Nanobody design against a Desulfovibrionaceae type III secretion chaperone

A phenylalanine on a β-strand, flanked by helices, marks this site on the target, a type III secretion system chaperone from Desulfovibrionaceae. All structures and binding outcomes here are predictions, with no measurements behind them.

Target: MELTALFEELGTSMGIDRLTFDADGQCSLLFDGEHEVTFLHNQEDHALIMYCELGKLSAQADDICRELMQASLLGAETGGAALSVDSRLDVIVLWKRHDESFDSLPFLEQALNAFLTQAIQWKARLGPKNASRSEEKPIDSNLLNNFDMFV

Starting nanobody: EVQLVESGGGLVQPGGSLTLSCAASGFTFSDYPIAWYRQAPGKKRELVAGISSGGRTNYMDSVKGRFTISRDNAKNSVYLQMNSLRAEDTAVYYCATPIPLNPPTFGGNVYLVLWGQGTLVTVSS

Folding the sequences together gives this model.
Amino acid sequence: MELTALFEELGTSMGIDRLTFDADGQCSLLFDGEHEVTFLHNQEDHALIMYCELGKLSAQADDICRELMQASLLGAETGGAALSVDSRLDVIVLWKRHDESFDSLPFLEQALNAFLTQAIQWKARLGPKNASRSEEKPIDSNLLNNFDMFV
Amino acid sequence: EVQLVESGGGLVQPGGSLTLSCAASGFTFSDYPIAWYRQAPGKKRELVAGISSGGRTNYMDSVKGRFTISRDNAKNSVYLQMNSLRAEDTAVYYCATPIPLNPPTFGGNVYLVLWGQGTLVTVSS
């Protein structure tokens, strides 16, 4: 199924008229107020990348980078996703490229759920170092609190 | 289809003023909180100001007293009035809103994070 049509179908299932990619080919969903998954679509390549920031890279980077590289070996500890460091922002990321079209919405949802599960597990495994972005705000603050969506 | 469009950026001298606008299309602002973020070169995007659907505002400490966020629901727009601008205010400014969605089959609360394209503000003499 065409990826654009599949995302339209995903949007309908979630109660929005149309879920589309922006001018940069991106679409972002925020799960449980904590986990932002970004979809990157390159129409020329017919590829979808799922991307999630896991946390900030700490000053003790040598040990954590070695752990991340070992965990990515053959996808064994990541469900086939990759762990990387974005040195421009000093963040640890999980990402997975899908080169094949999904047959139907359930296949996309299954891939998304598997990816999100890995991201949540890795955030927990990385522990307190994940909180570096939020250290400038109250510990209990969520992205949603910035929009005052909850009383 | 749903989108946010920022405008009003430009070059301004230190101490000057500028008004940014954020207009929605494909949906109505009146039910949603809106926030302004900014991103300076080589830095992470940071929250500048937010306004709730009911009109409550919040601001980062460094802009309090200088910036004012407001909304005009009749024009489906949110504004950021920036006064007493400083060189450190130089950044691309984005508006954003989280739109609640029905959860997928695997559950949980889900929001679409809608971002604008950004408008550049440069403060220099």

Numbering runs sequentially along each chain, not by an antibody scheme. Initially, the binder's CDR3 residues Asn109, Tyr111 and Val113 pair backbone to backbone with target Asp32, Leu30 and Ser28, while binder Phe106 rests on target Phe31. Each step modifies the incumbent, the best binder so far.

1. Taken together, Asn102→Pro/Tyr111→Glu appear binding-neutral in the prediction, and the incumbent stays. Proline, which lacks an amide hydrogen, loses the backbone hydrogen bond to target Met14 but still rests against it. Glu111 gives up packing on target Leu144 yet remains paired with Leu30 as the pose shifts, suggesting that this pairing does not require tyrosine.

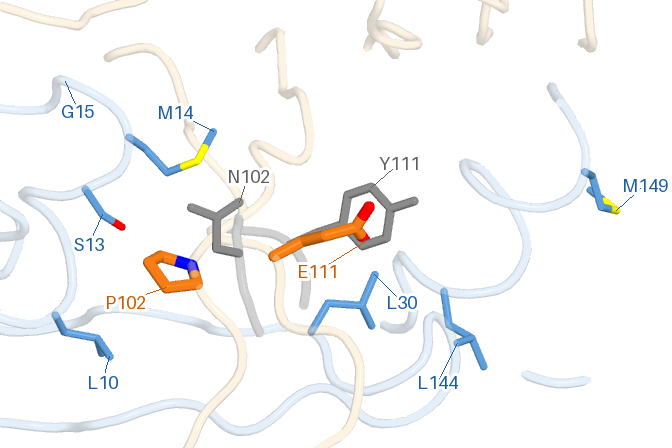
Asn102→Pro/Tyr111→Glu near target Met14, Leu30 and Leu144, with old side chains gray, new ones orange and target residues blue. Throughout, dashed lines are the polar contacts of just the one model drawn; the description keeps to bonds found in a majority of the models.

2. When Asn109→Tyr/Val113→Thr is introduced, the modelled complex is far weaker, and the pair is dropped. The original residues bond to target Asp32 and Ser28, at opposite ends of the paired strand. The variant has no reliable placement, so neither substitution can be singled out.

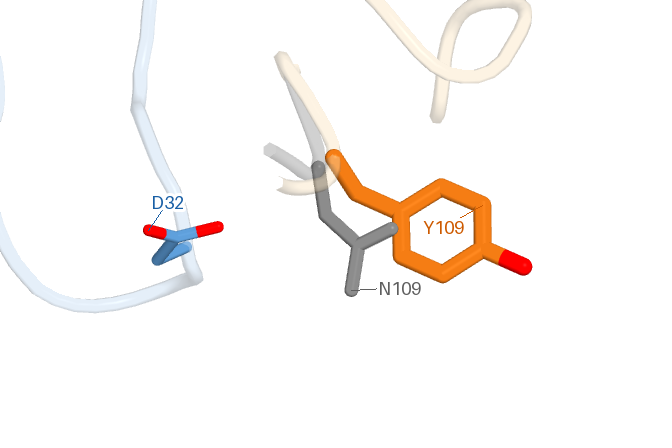
Asn109→Tyr beside target Asp32.

3. If Leu101→Ile/Asn102→Ser is engineered into CDR3, the target is expected to find it a much looser partner. In the incumbent, which stays, Leu101 lies against target Met14 and Ile16, and Asn102 bonds to the Met14 backbone. The new complex is too uncertain to show what replaces these contacts.

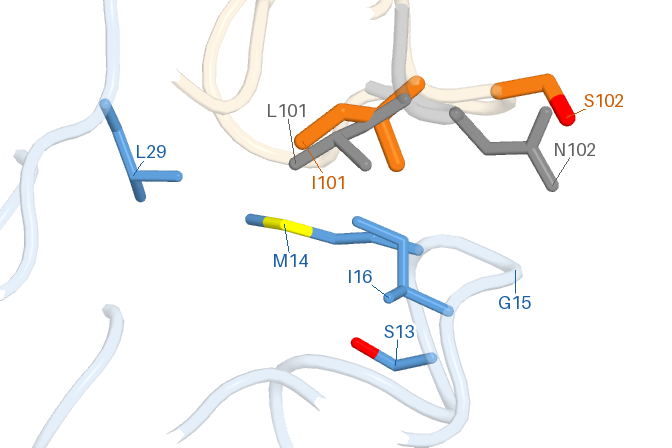
Leu101→Ile/Asn102→Ser near target Met14 and Ile16.

4. Computed for Asn58→Glu/Thr105→Ser: tighter binding, and a new incumbent. In CDR3, Ser105 keeps threonine's hydrogen bond to target Glu109 and trades packing there for a backbone hydrogen bond, while binder Val110 gains contact with target Met14. In CDR2, Asn58 only grazes target Asn146, and Glu58 has no lasting partner. Losing threonine's methyl may ease the approach to the carboxylate, though neither substitution is tested alone.

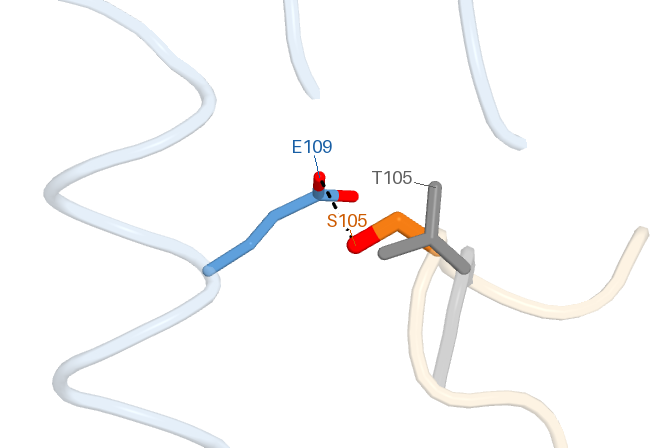
Thr105→Ser beside target Glu109.

5. Taken on its own, Val113→Ile is predicted to be binding-neutral and is not kept. Isoleucine preserves the backbone bond to target Ser28 and the packing against Ser28 and Leu30, but loses Leu143 and Leu144. Both side chains are β-branched and suit a strand, which may explain the tolerance.

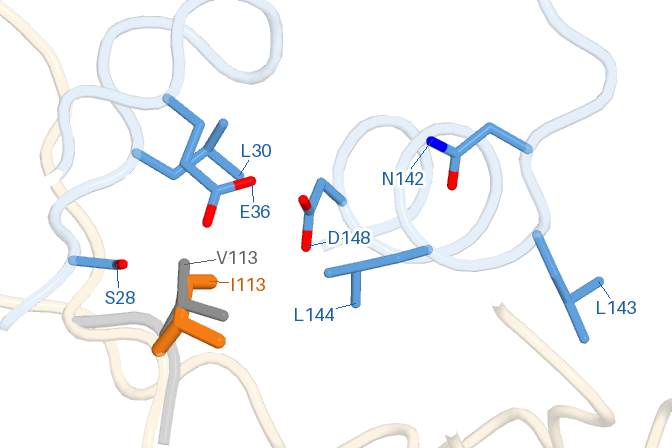
Val113→Ile among target Ser28, Leu30, Leu143 and Leu144.

6. When Leu101→Ile is introduced alone, the predicted complex is far weaker, and the incumbent stands. Leucine's fit against target Met14 and Ile16 gives way to an unresolved pose. Branching nearer the backbone may suit this loop poorly, and could by itself account for step 3.

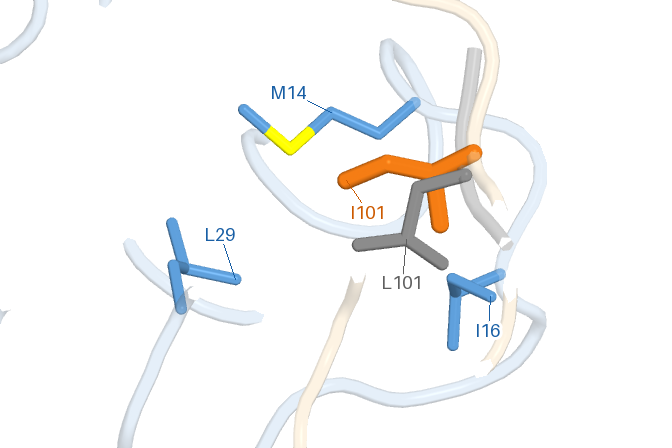
Leu101→Ile near target Met14, Ile16 and Leu29.

7. With Ser105→Gly engineered in, the binder is expected to be a much looser partner, so serine stays. Glycine loses the hydrogen bonding to target Glu109 and merely brushes Asn113. Binder Val110 leaves target Met14 and Leu29, although binder Pro104 and Phe106 gain contacts nearby. The missing hydroxyl and a more flexible loop may both contribute.

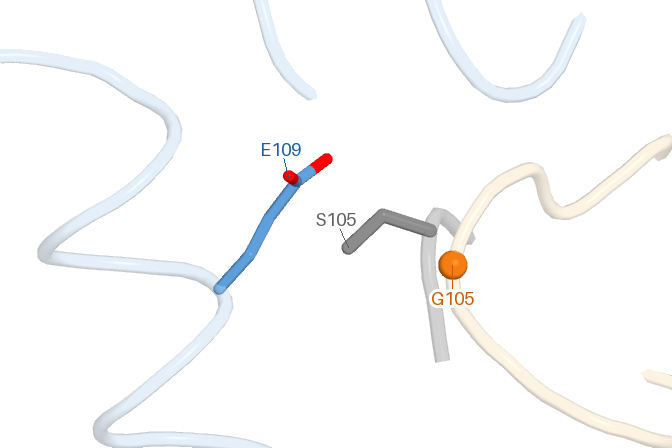
Ser105→Gly beside target Glu109.

8. Computed for Phe106→Met/Val113→His: far weaker binding, so neither is retained. The Phe106 ring sits among target Phe31, Glu109, Leu112 and Asn113, while binder Val113 holds the strand at target Ser28. No dependable pose emerges for the variant. Loss of the ring is a plausible cause, but histidine's effect cannot be separated from it.

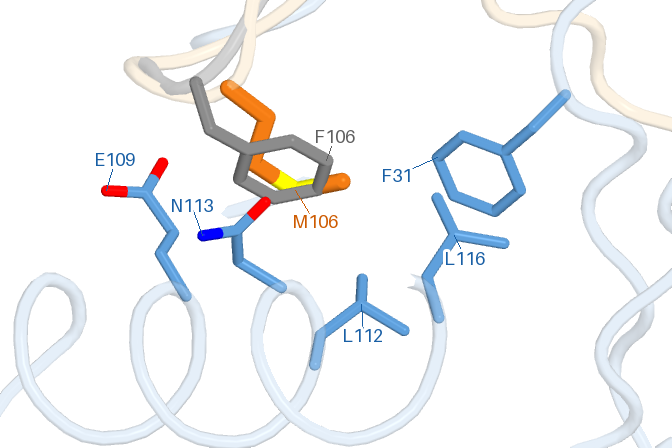
Phe106→Met among target Phe31, Glu109, Leu112 and Asn113.

9. Taken together, Ile34→Phe/Gly50→Ile appear to disfavor binding in the model and are set aside. Neither position, in CDR1 and CDR2 respectively, holds a stable target contact before or after. Binder Pro98 even gains packing against target Leu143, so the contacts do not explain the decline.

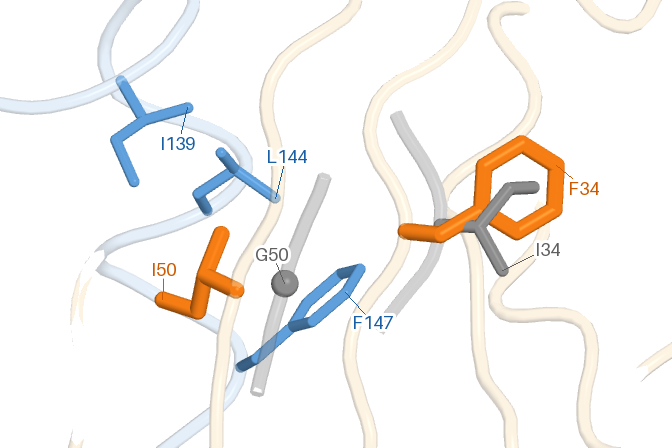
Ile34→Phe/Gly50→Ile with target Ile139, Leu144 and Phe147.

10. When Pro98→Val is introduced, the modelled complex is tighter, and this becomes the incumbent. Near the start of CDR3, proline only skims target Leu143, whereas valine settles against Leu144 and Phe147 in a shifted pose. Better burial of this hydrophobic stretch near the target's C-terminus probably explains the gain.

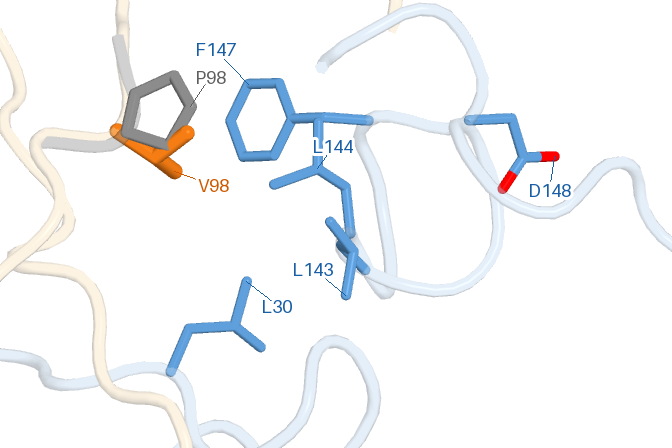
Pro98→Val near target Leu143, Leu144 and Phe147.

11. If Ser105→His/Val113→Gln is built in, the target is predicted to find it a far looser partner, and the pair is discarded. His105 touches target Glu109 without serine's hydrogen bonds. Gln113 stays paired with target Ser28 and adds hydrogen bonds to Glu36 and the Ser141 backbone. The pose moves, and binder Val110 leaves target Met14 and Leu29. The new polar contacts apparently cannot offset these losses.

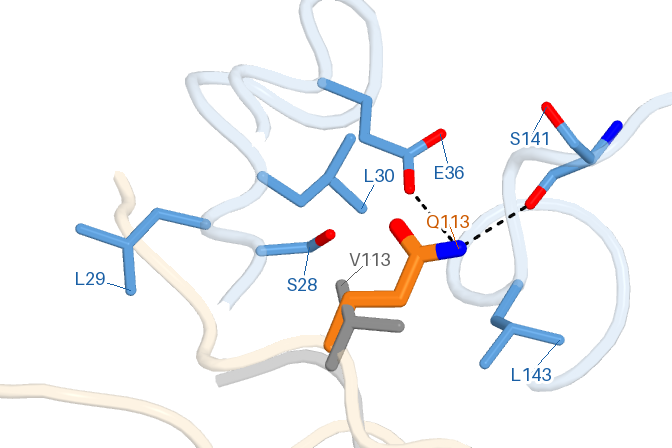
Val113→Gln near target Ser28, Glu36 and Ser141.

12. Computed for Phe106→Leu: much weaker binding, so phenylalanine remains. Leucine still reaches target Phe31 and Leu112, but not Glu109 or Asn113. In the shifted pose, binder Ser105 loses its backbone bond to target Glu109, and binder Val110 loses packing. Hydrophobicity alone seems insufficient; the broad, flat ring may also brace the loop.

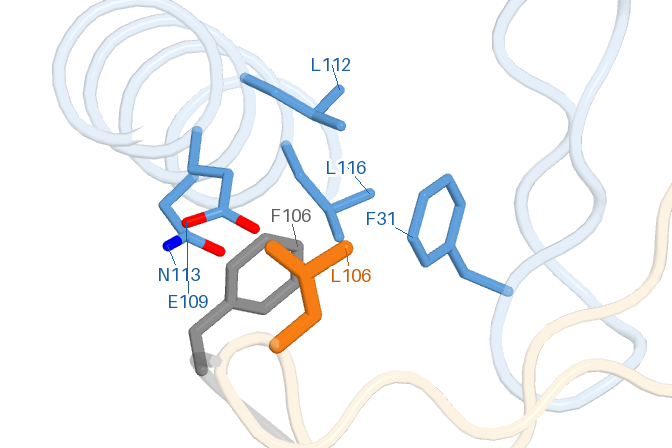
Phe106→Leu among target Phe31, Glu109, Leu112 and Asn113.

13. As a pair, Val98→Phe/Ser105→Asn is predicted to disfavor binding and is not adopted. Phe98 keeps target Phe147 but exchanges Leu144 for Leu30. Asn105 still hydrogen-bonds to target Glu109, though the backbone bond goes, and binder Val110 again leaves target Met14 and Leu29. Either larger side chain could be responsible.

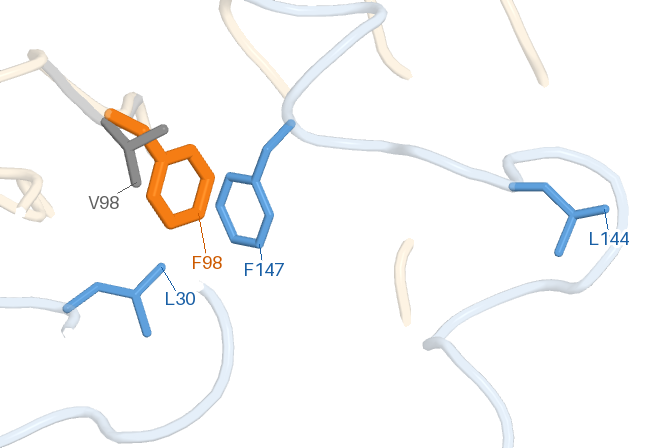
Val98→Phe near target Leu30, Leu144 and Phe147.

14. When Tyr32→Val/Gly108→Tyr is introduced, the computed complex is tighter, and both are carried forward. Where glycine scarcely meets target Asp32, Tyr108 spreads over target Phe31, Asp32, Leu116 and Ile120. The pose shifts, bringing framework Tyr37 onto target Leu143 and costing binder Ser105 its backbone bond. CDR1 position 32 makes no lasting contact either way, so the new ring is the likelier contributor, though it is not isolated.

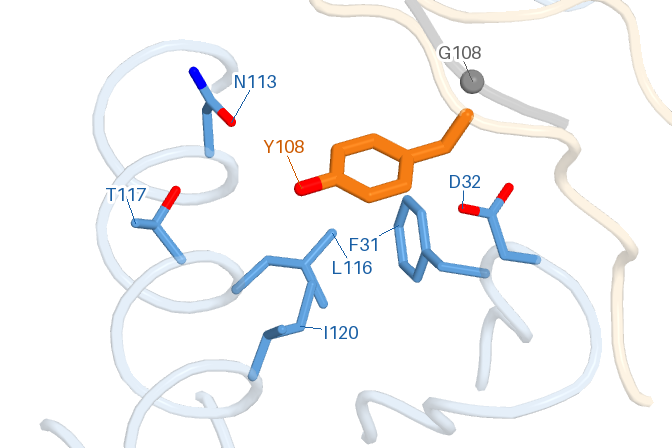
Gly108→Tyr among target Phe31, Asp32, Leu116 and Ile120.

15. If Thr97→Trp/Asn109→Leu is engineered into CDR3, a far looser partner is expected, and the incumbent holds. Trp97 loses threonine's marginal contact with target Leu143, while Leu109 keeps the backbone bonds to target Asp32. Binder Val113 no longer packs against target Ser28 and Glu36, but these changes hardly explain so large a drop.

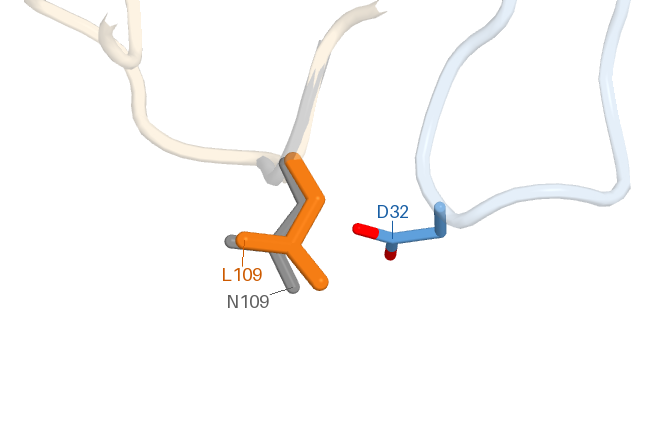
Asn109→Leu beside target Asp32.

16. Computed for Ile51→Thr/Leu101→Ile: weaker binding, leaving the incumbent in place. CDR2 position 51 loses a faint contact with target Met149, and binder Pro33 leaves target Phe150. Here Ile101 retains leucine's contacts with target Met14 and Ile16, so any cost it carries may lie in subtler fit or loop shape.

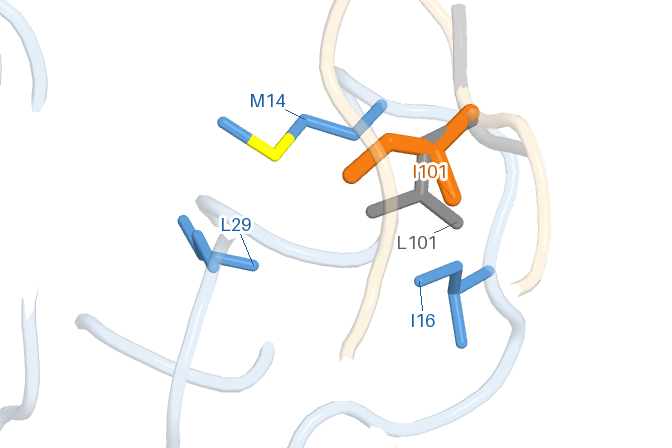
Leu101→Ile with target Met14, Ile16 and Leu29.

The best design comes from step 14 and carries Tyr32→Val/Asn58→Glu/Pro98→Val/Thr105→Ser/Gly108→Tyr. It is predicted to bind far better than the starting nanobody, through a confidently modelled interface.

Final nanobody: EVQLVESGGGLVQPGGSLTLSCAASGFTFSDVPIAWYRQAPGKKRELVAGISSGGRTEYMDSVKGRFTISRDNAKNSVYLQMNSLRAEDTAVYYCATVIPLNPPSFGYNVYLVLWGQGTLVTVSS

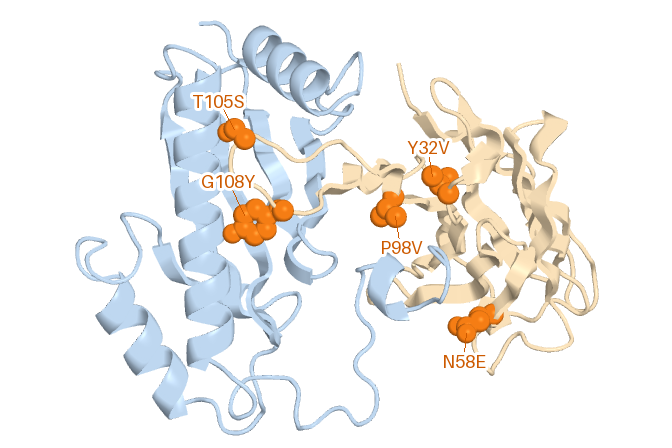
The final complex, with the target pale blue, the binder pale orange and side chains that differ from the start as orange spheres.

The predictions favor a binder whose CDR3 pairs with the target's Ser28–Asp32 strand through the backbone at positions 109, 111 and 113, with hydrophobic residues at 110 and 112 between them. They favor aromatic rings against target Phe31: phenylalanine at binder position 106 and, with less certainty, tyrosine at 108. They also prefer a small hydroxyl side chain at 105 for target Glu109, leucine at 101 for target Met14 and Ile16, and valine at 98 for the target's hydrophobic C-terminal stretch, where it finally meets Leu143 and Phe150.

The clearest substitutions to avoid, each predicted to be very costly alone, are Leu101→Ile, Ser105→Gly and Phe106→Leu. Adding bulk at binder positions with little or no target contact (34, 50 and 97) also looks unfavorable, though that evidence comes only from paired substitutions.